The starting design is a nanobody that sits against a Tat pathway signal protein from Roseobacteraceae, meeting it with the CDR2 and CDR3 loops. All structures and binding outcomes here are computed, with no experiment behind them.

Target sequence, possibly one domain of the protein: MKRLLTTACLSVLLSTSWAAAQDITISLELNRASASSEGGCQVVFFGQNGLDQDFEEVTWRLAVFGADGVFRNLLALPLGSLSAGKRRVVQYNLPSACSELSEIIVNDVASCKLAGAPDATSDVCLSQLTVTTRTEIGFGL

Starting design: QLQLVESGGGLVQAGGSMRLSCAASRNVSNYIMGWHRQAPGKQRELVAKIFNGLSAYADSVKGRFTISRDNTKNTVYLQMNSLKVEDTAVYYCAAQERSYGAPYWGQGTQVTVSS

Predicted starting complex, target first:
């Protein structure tokens, strides 16, 4: 009589996905400014919704200033629908050379619509907004 | 110039609690305030941050640490509970403007958790 005692040590590896911590801001980064093929400045914006709420529509208006301190133009920055944690890139070719630009600022919020509340404009797209630059061009509020 | 001064660090036994304070030299209500830490031989890492009533935490401290602020005192707090030896580090207060520039940093306060 052979008694087989199989002690199966079942190590259940619980695959816990470490969810990325939600941030507390919406962030915009002027990620790149480089000479364009047309003699102007290609600018790249990187946006991220670090909040735990979803947006149906997010758009800012940016104001572009020259190195002489003079306003050049407005620029719409549409991130569209922007679920929690979503990242988006928007690229523009500006007519001025990069050396002729001093600063871009967030002039105002064109649209900030929460998912599930399309008739209301939230102020969170400005009140929780941060801006940074990786370039020599300033990016401010 | 904004100056940040941390206080409240020291030696504590594992399982213990400690509260850090960060006094700012002026109004910081429009700053994203945070705590970072640097253990010996490691890179500085975010611990917690707070802005406009929202807070975020590193996964390693969630449920144990609480960031808070008192804007009337220009002070930010880090309540640290259930401390572990791996929480041993220099803790730095940081203030980040919503635009422009690098963060402002305090000088740091040592936290040592003994077993």
């Amino acid at each position: 009589m052979k008694r087989l005692l199989t002690t199966a040590c079942l190590s259940v590896l619980l695959s816990t996905s470490w969810a990325a911590a939600q941030d507390i801001t919406i962030s915009l980064e002027l990620n790149r400014a480089s000479a364009s093929s047309e003699g102007g400045c290609q600018v790249v914006f990187f946006g991220q919704n670090g909040l735990d709420q979803d947006f149906e529509e997010v758009t800012w208006r940016l104001a572009v200033f020259g190195a002489d301190g003079v306003f050049r133009n407005l620029l719409a920055l549409p991130l569209g629908s922007l679920s929690a944690g979503k990242r988006r890139v928007v690229q523009y070719n500006l007519p001025s050379a990069c050396s002729e630009l001093s600063e871009i600022i967030v002039n105002d919020v064109a649209s900030c619509k929460l998912a599930g509340a399309p008739d209301a404009t939230s102020d969170v797209c400005l009140s929780q907004l941060t801006v940074t630059t990786r370039t020599e061009i300033g990016f401010g509020l | 110039q904004l100056q940040l001064v941390e206080s409240g660090g020291g030696l504590v036994q594992a399982g213990g609690s400690m509260r850090l304070s960060c006094a700012a030299s002026r109004n910081v209500s429009n700053y994203i305030m945070g705590w970072h830490r640097q253990a010996p031989g490691k890179q500085r890492e975010l611990v917690a941050k707070i802005f406009n009533g929202l807070s975020a935490y590193a996964d390693s401290v969630k449920g144990r640490f609480t960031i808070s602020r008192d804007n009337t005192k220009n002070t930010v707090y880090l309540q640290m509970n259930s401390l572990k030896v791996e929480d041993t580090a220099v803790y730095y207060c940081a203030a980040q403007e919503r635009s422009y520039g690098a963060p402002y940093w305090g000088q740091g306060t040592q936290v040592t958790v003994s077993s």

Residues are numbered sequentially along each chain, not by an antibody scheme. In CDR2, binder K49 forms a salt bridge with target D23 and rests against I24. Binder F51 and L54 both lie against target I24 and Q128, while binder N52 hydrogen-bonds to Q128 and the backbone of S127. In CDR3, binder R98 hydrogen-bonds to the backbone of target L126 and L129, pairs backbone to backbone with V131, and leans on L141. This design is the first running best.

## Design 1: L54S

With L54S, predicted affinity for the target worsens sharply. Leucine lies against target I24 and Q128; serine keeps the I24 contact but meets Q128 through a hydrogen bond. That bond probably cannot repay the loss of nonpolar surface. The starting design remains the running best.

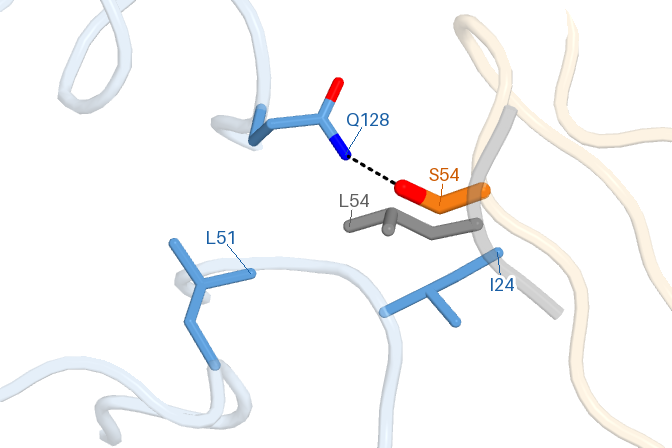
L54S is shown with the old side chain in gray, the new one in orange, and target I24, L51 and Q128 in blue. Throughout, dashed lines are the polar contacts of just the one model drawn; the description keeps to bonds found in a majority of the models.

## Design 2: S99E

Following S99E, predicted binding is greatly reduced. This CDR3 serine only grazes target V131, F139, G140 and L141, and the glutamate variant cannot be placed reliably. A longer, charged side chain may be hard to accommodate here, and serine stays.

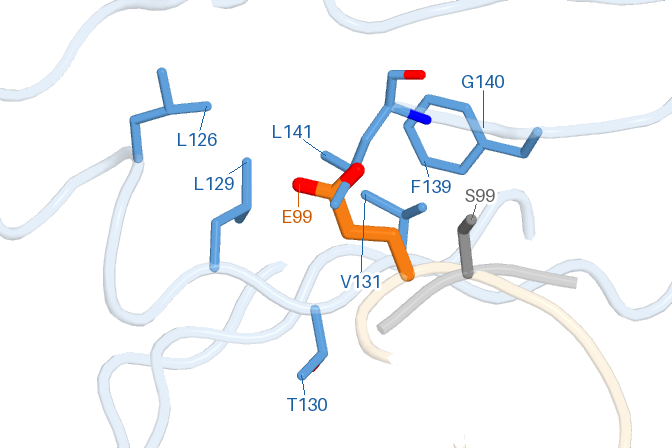
S99E is laid onto the earlier design's pose, near target V131, F139, G140 and L141.

## Design 3: L54Y

Under L54Y, modelled binding is better. Tyrosine keeps leucine's contacts with target I24 and Q128, reaches target L51, and hydrogen-bonds to Q53. A broad ring tipped with a hydroxyl seems to suit this mix of nonpolar and polar neighbours. This design becomes the running best.

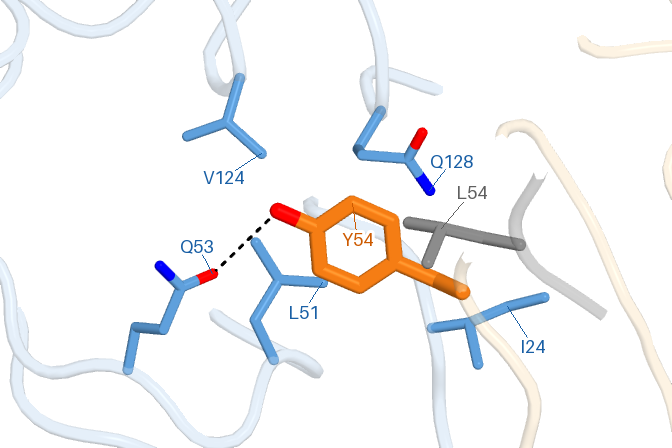
L54Y is shown with target I24, L51, Q53, V124 and Q128.

## Design 4: Y100L

With Y100L, predicted affinity improves. Both residues at this CDR3 position pair with the backbone of target V131 and touch T132, but leucine also lies against T130. Alternate side chains on a strand point the same way, and branched leucine may fit across these threonines more snugly than a flat ring. The running best now carries L54Y and Y100L.

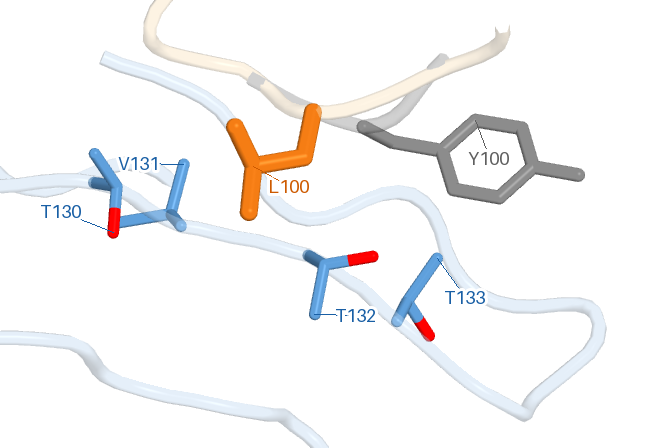
Y100L appears beside target T130, V131, T132 and T133.

## Design 5: Y54M

Following Y54M, computed binding is much reduced. In the running best, tyrosine touches target I24, L51, V124 and Q128 and hydrogen-bonds to Q53. Methionine retains only I24 and Q128, and binder L100 also loses contact with target T132. A flexible chain apparently cannot stand in for the ring and its hydroxyl, so tyrosine stays.

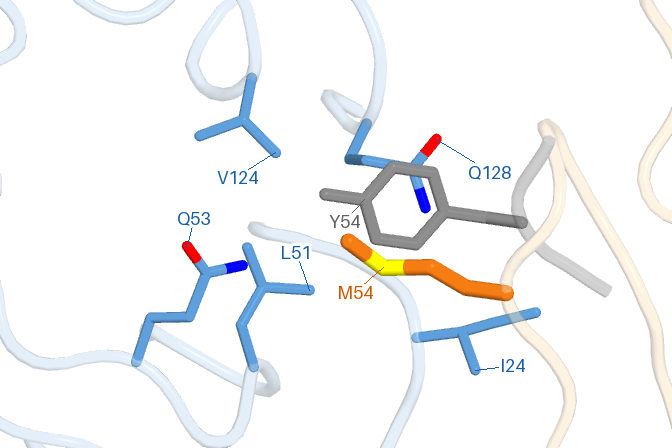
Y54M is drawn among target I24, L51, Q53, V124 and Q128.

## Design 6: K49W

Under K49W, binding is predicted to be far worse. Lysine pairs with the negative charge of target D23 and rests on I24, whereas the tryptophan variant has no dependable pose. Lost charge, added bulk or both could be responsible. Lysine is kept.

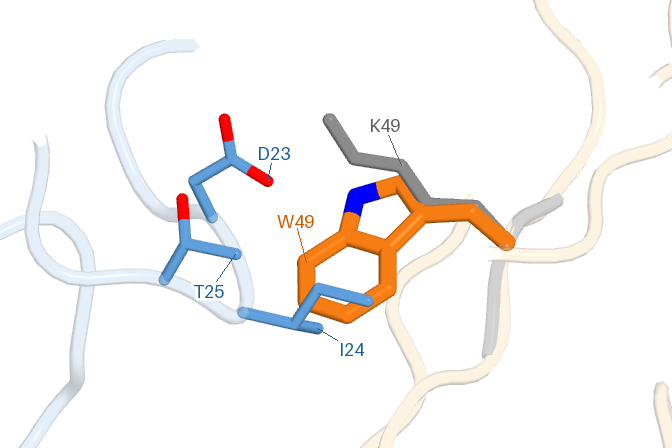
K49W is overlaid on the earlier design's pose, with target D23, I24 and T25.

## Design 7: Y54L

With Y54L, predicted affinity worsens. The restored leucine touches target I24 and Q128 but gives up tyrosine's contacts with target L51, Q53 and V124. Binder R98 also stops resting on target T130. The preference for tyrosine thus holds with either Y100 or L100 in the binder, and the running best is unchanged.

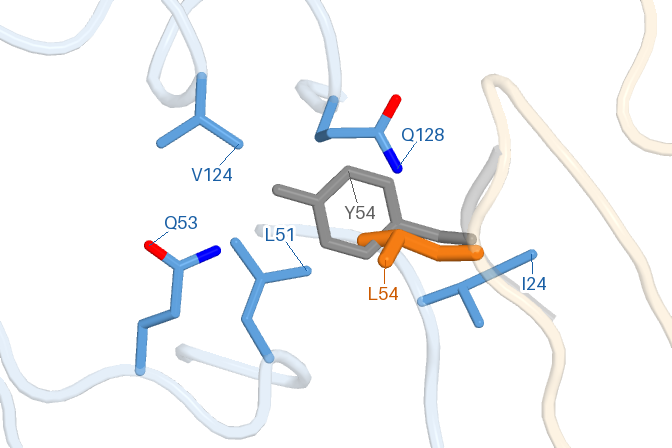
Y54L is shown against target I24, L51, Q53, V124 and Q128.

## Design 8: L100W

Following L100W, modelled binding is reduced. Leucine's contacts with target T130 and T132 disappear, as does its backbone pairing with V131, and tryptophan touches T133 instead. Together with the earlier tyrosine, this suggests that large aromatic side chains fit the strand less well. Leucine stays.

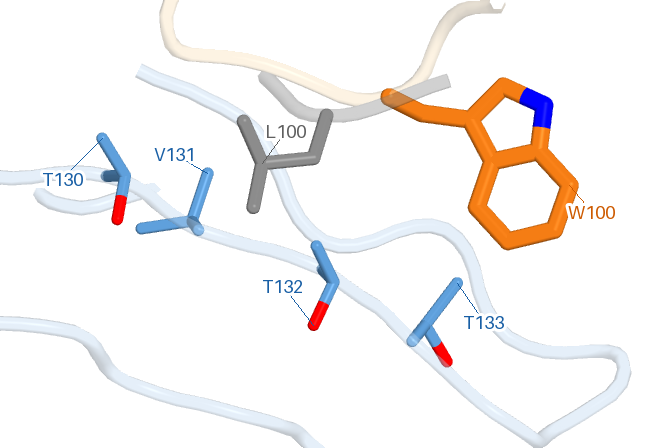
L100W is drawn with target T130, V131, T132 and T133.

## Design 9: N52G

Under N52G, expected binding is worse. Asparagine hydrogen-bonds to target Q128 and the backbone of S127, while glycine, lacking a side chain, merely brushes Q128. Elsewhere, binder F51 gains contact with target I24 and a backbone hydrogen bond to Q128, and binder R98 loses contact with target T130. The gains apparently fall short of replacing asparagine's bonds, and N52 is retained.

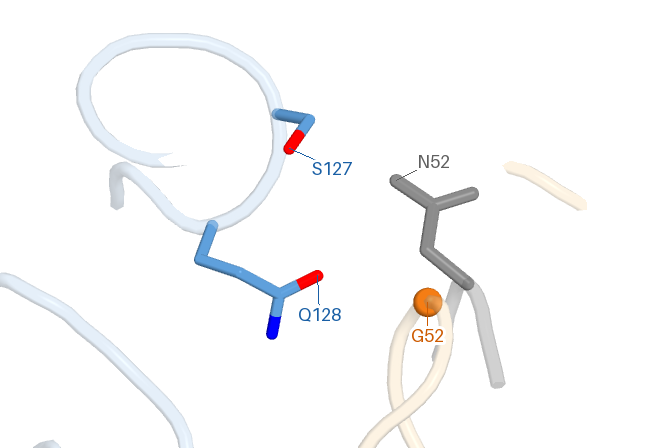
N52G appears next to target S127 and Q128.

## Design 10: S99I

With S99I, predicted affinity falls steeply. Serine makes only glancing contact with target V131, G140 and L141, yet isoleucine leaves the binder without a reliable placement. Since isoleucine is uncharged, crowding is a likelier shared explanation for this result and glutamate's than charge. The running best stands.

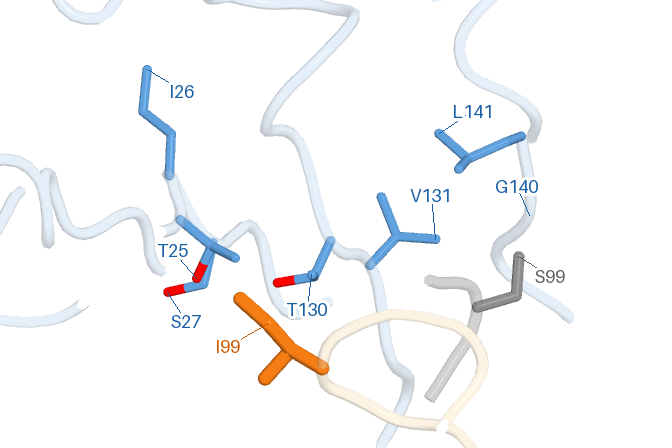
S99I is laid onto the earlier design's pose, near target T25, I26, S27, V131 and L141.

## Design 11: S99M

Following S99M, computed binding is greatly reduced. Serine's light touch on target V131, G140 and L141 again gives way to an uncertain pose. Even a flexible, unbranched replacement fares poorly, which strengthens the inference that space is tight. Serine remains.

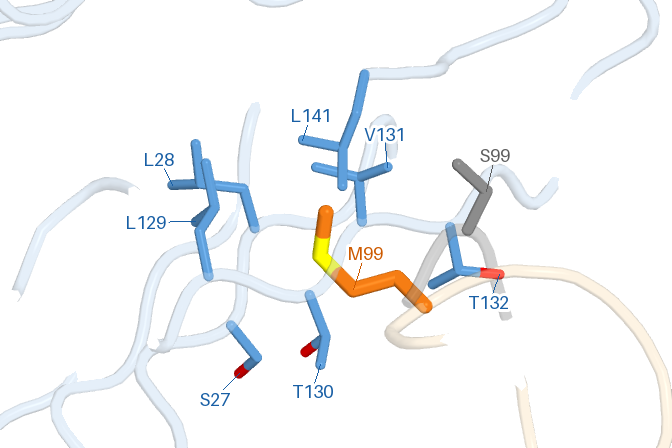
S99M is overlaid on the earlier design's pose, near target S27, L28, V131 and L141.

## Design 12: R98V

Under R98V, modelled binding is far worse. In the running best, arginine hydrogen-bonds to the backbone of target L126, S127 and L129, lies against T130 and L141, and pairs with the V131 backbone. The valine variant yields no trustworthy pose, plausibly because its short side chain has neither the reach nor the hydrogen-bond donors. Arginine is kept.

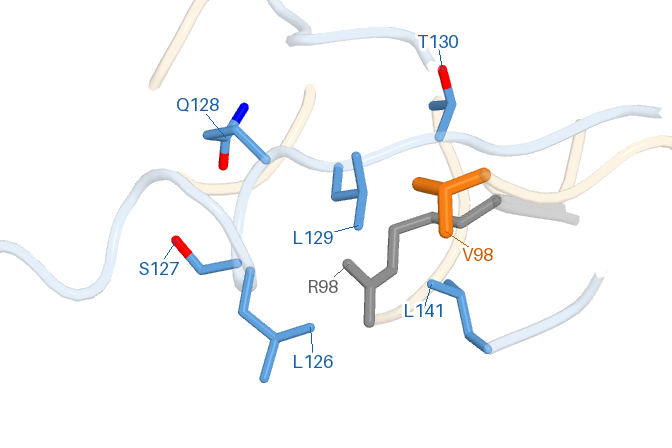
R98V is laid onto the earlier design's pose, with target L126, S127, L129, T130 and L141.

## Design 13: R98H

With R98H, predicted affinity worsens sharply. The pose shifts, and histidine trades arginine's hydrogen bonds for ones to the backbone of target L28 and T130, while touching T130, V131 and T132. Binder I32 and F51 gain contact with target T25, and F51 with I24 too. However, binder N52 loses its bond to target Q128, and binder L100 loses its T130 contact and V131 pairing. The new contacts seem a poor exchange for the arrangement arginine supports, so R98 stays.

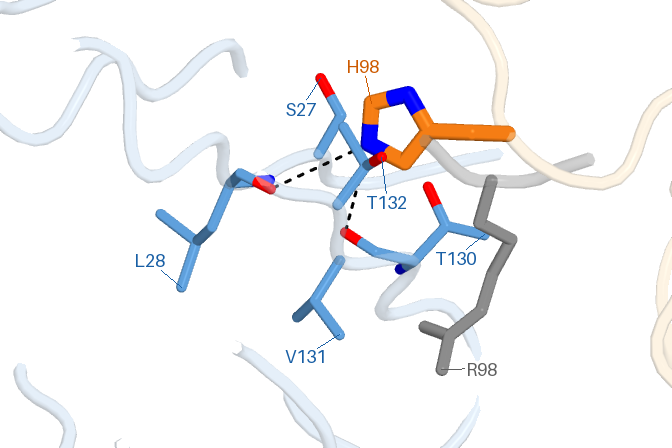
R98H is shown with the old binder laid onto the new pose, beside target S27, L28, T130, V131 and T132.

## Design 14: F51L

Following F51L, predicted binding is enhanced. Like phenylalanine, this CDR2 leucine rests on target Q128, and its backbone now hydrogen-bonds to that residue. Binder S99 also gains a hydrogen bond to the backbone of target L141. The smaller side chain may let both loops settle more closely. F51L joins the running best.

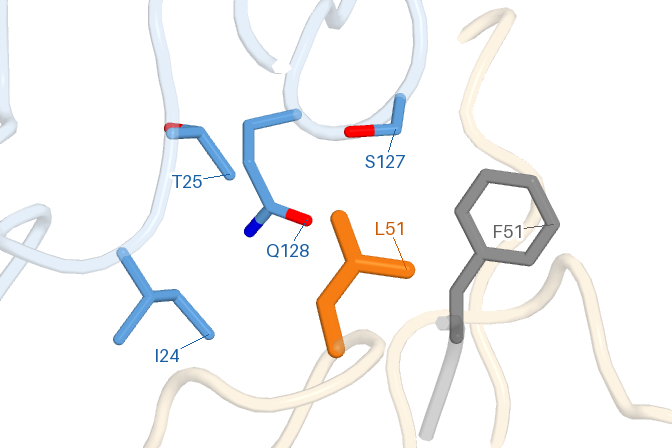
F51L is drawn with target I24, T25, S127 and Q128.

## Design 15: A94S

Under A94S, modelled binding is essentially unaffected. Neither alanine nor serine at this position, at the base of CDR3, makes lasting contact with the target, which probably explains the indifference. The substitution is not carried forward.

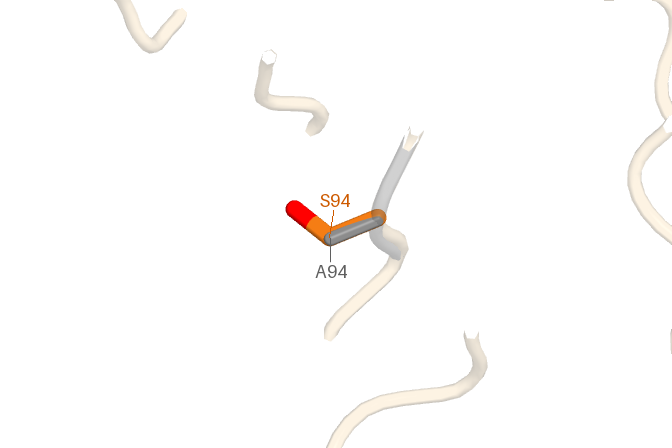
A94S is shown with the old binder laid onto the new pose and no target residue near enough to draw.

## The overall best design

The best design combines F51L, L54Y and Y100L. It is predicted to bind far better than the start, and its interface is modelled with confidence.

Final sequence: QLQLVESGGGLVQAGGSMRLSCAASRNVSNYIMGWHRQAPGKQRELVAKILNGYSAYADSVKGRFTISRDNTKNTVYLQMNSLKVEDTAVYYCAAQERSLGAPYWGQGTQVTVSS

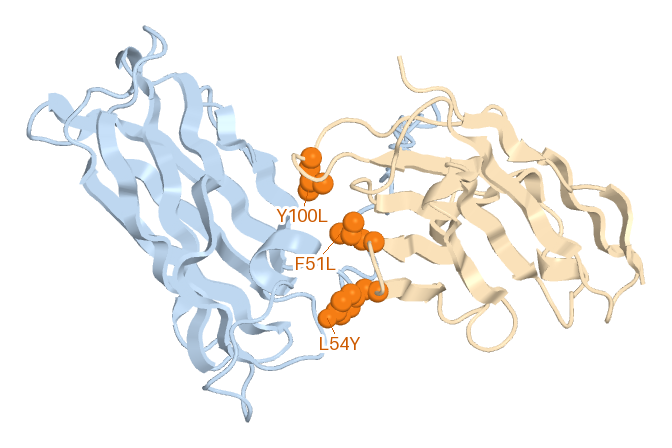
The whole final complex shows the target in pale blue and the binder in pale orange, with the F51L, L54Y and Y100L side chains as orange spheres.

In CDR3, the predictions favor a binder that grips the target's backbone. Position 98 calls for arginine, long and rich in donors, to reach target L126 and L129. Position 99 does best as a small serine, which in the final design bonds to target L141. At 100, leucine lies across target T130 and T132 while preserving the backbone pairing with V131.

In CDR2, they favor leucine at 51 and asparagine at 52, both engaging target Q128, and tyrosine at 54 to span target I24, L51, V124 and Q128 and bond to Q53. Lysine is preferred to tryptophan at 49, although in the final model it touches target I24 without the earlier salt bridge.

The predictions argue against enlarging binder position 99, shortening 98, placing large aromatics at 49, 51 or 100, removing the side chain at 52, and giving up the hydroxyl-bearing ring at 54.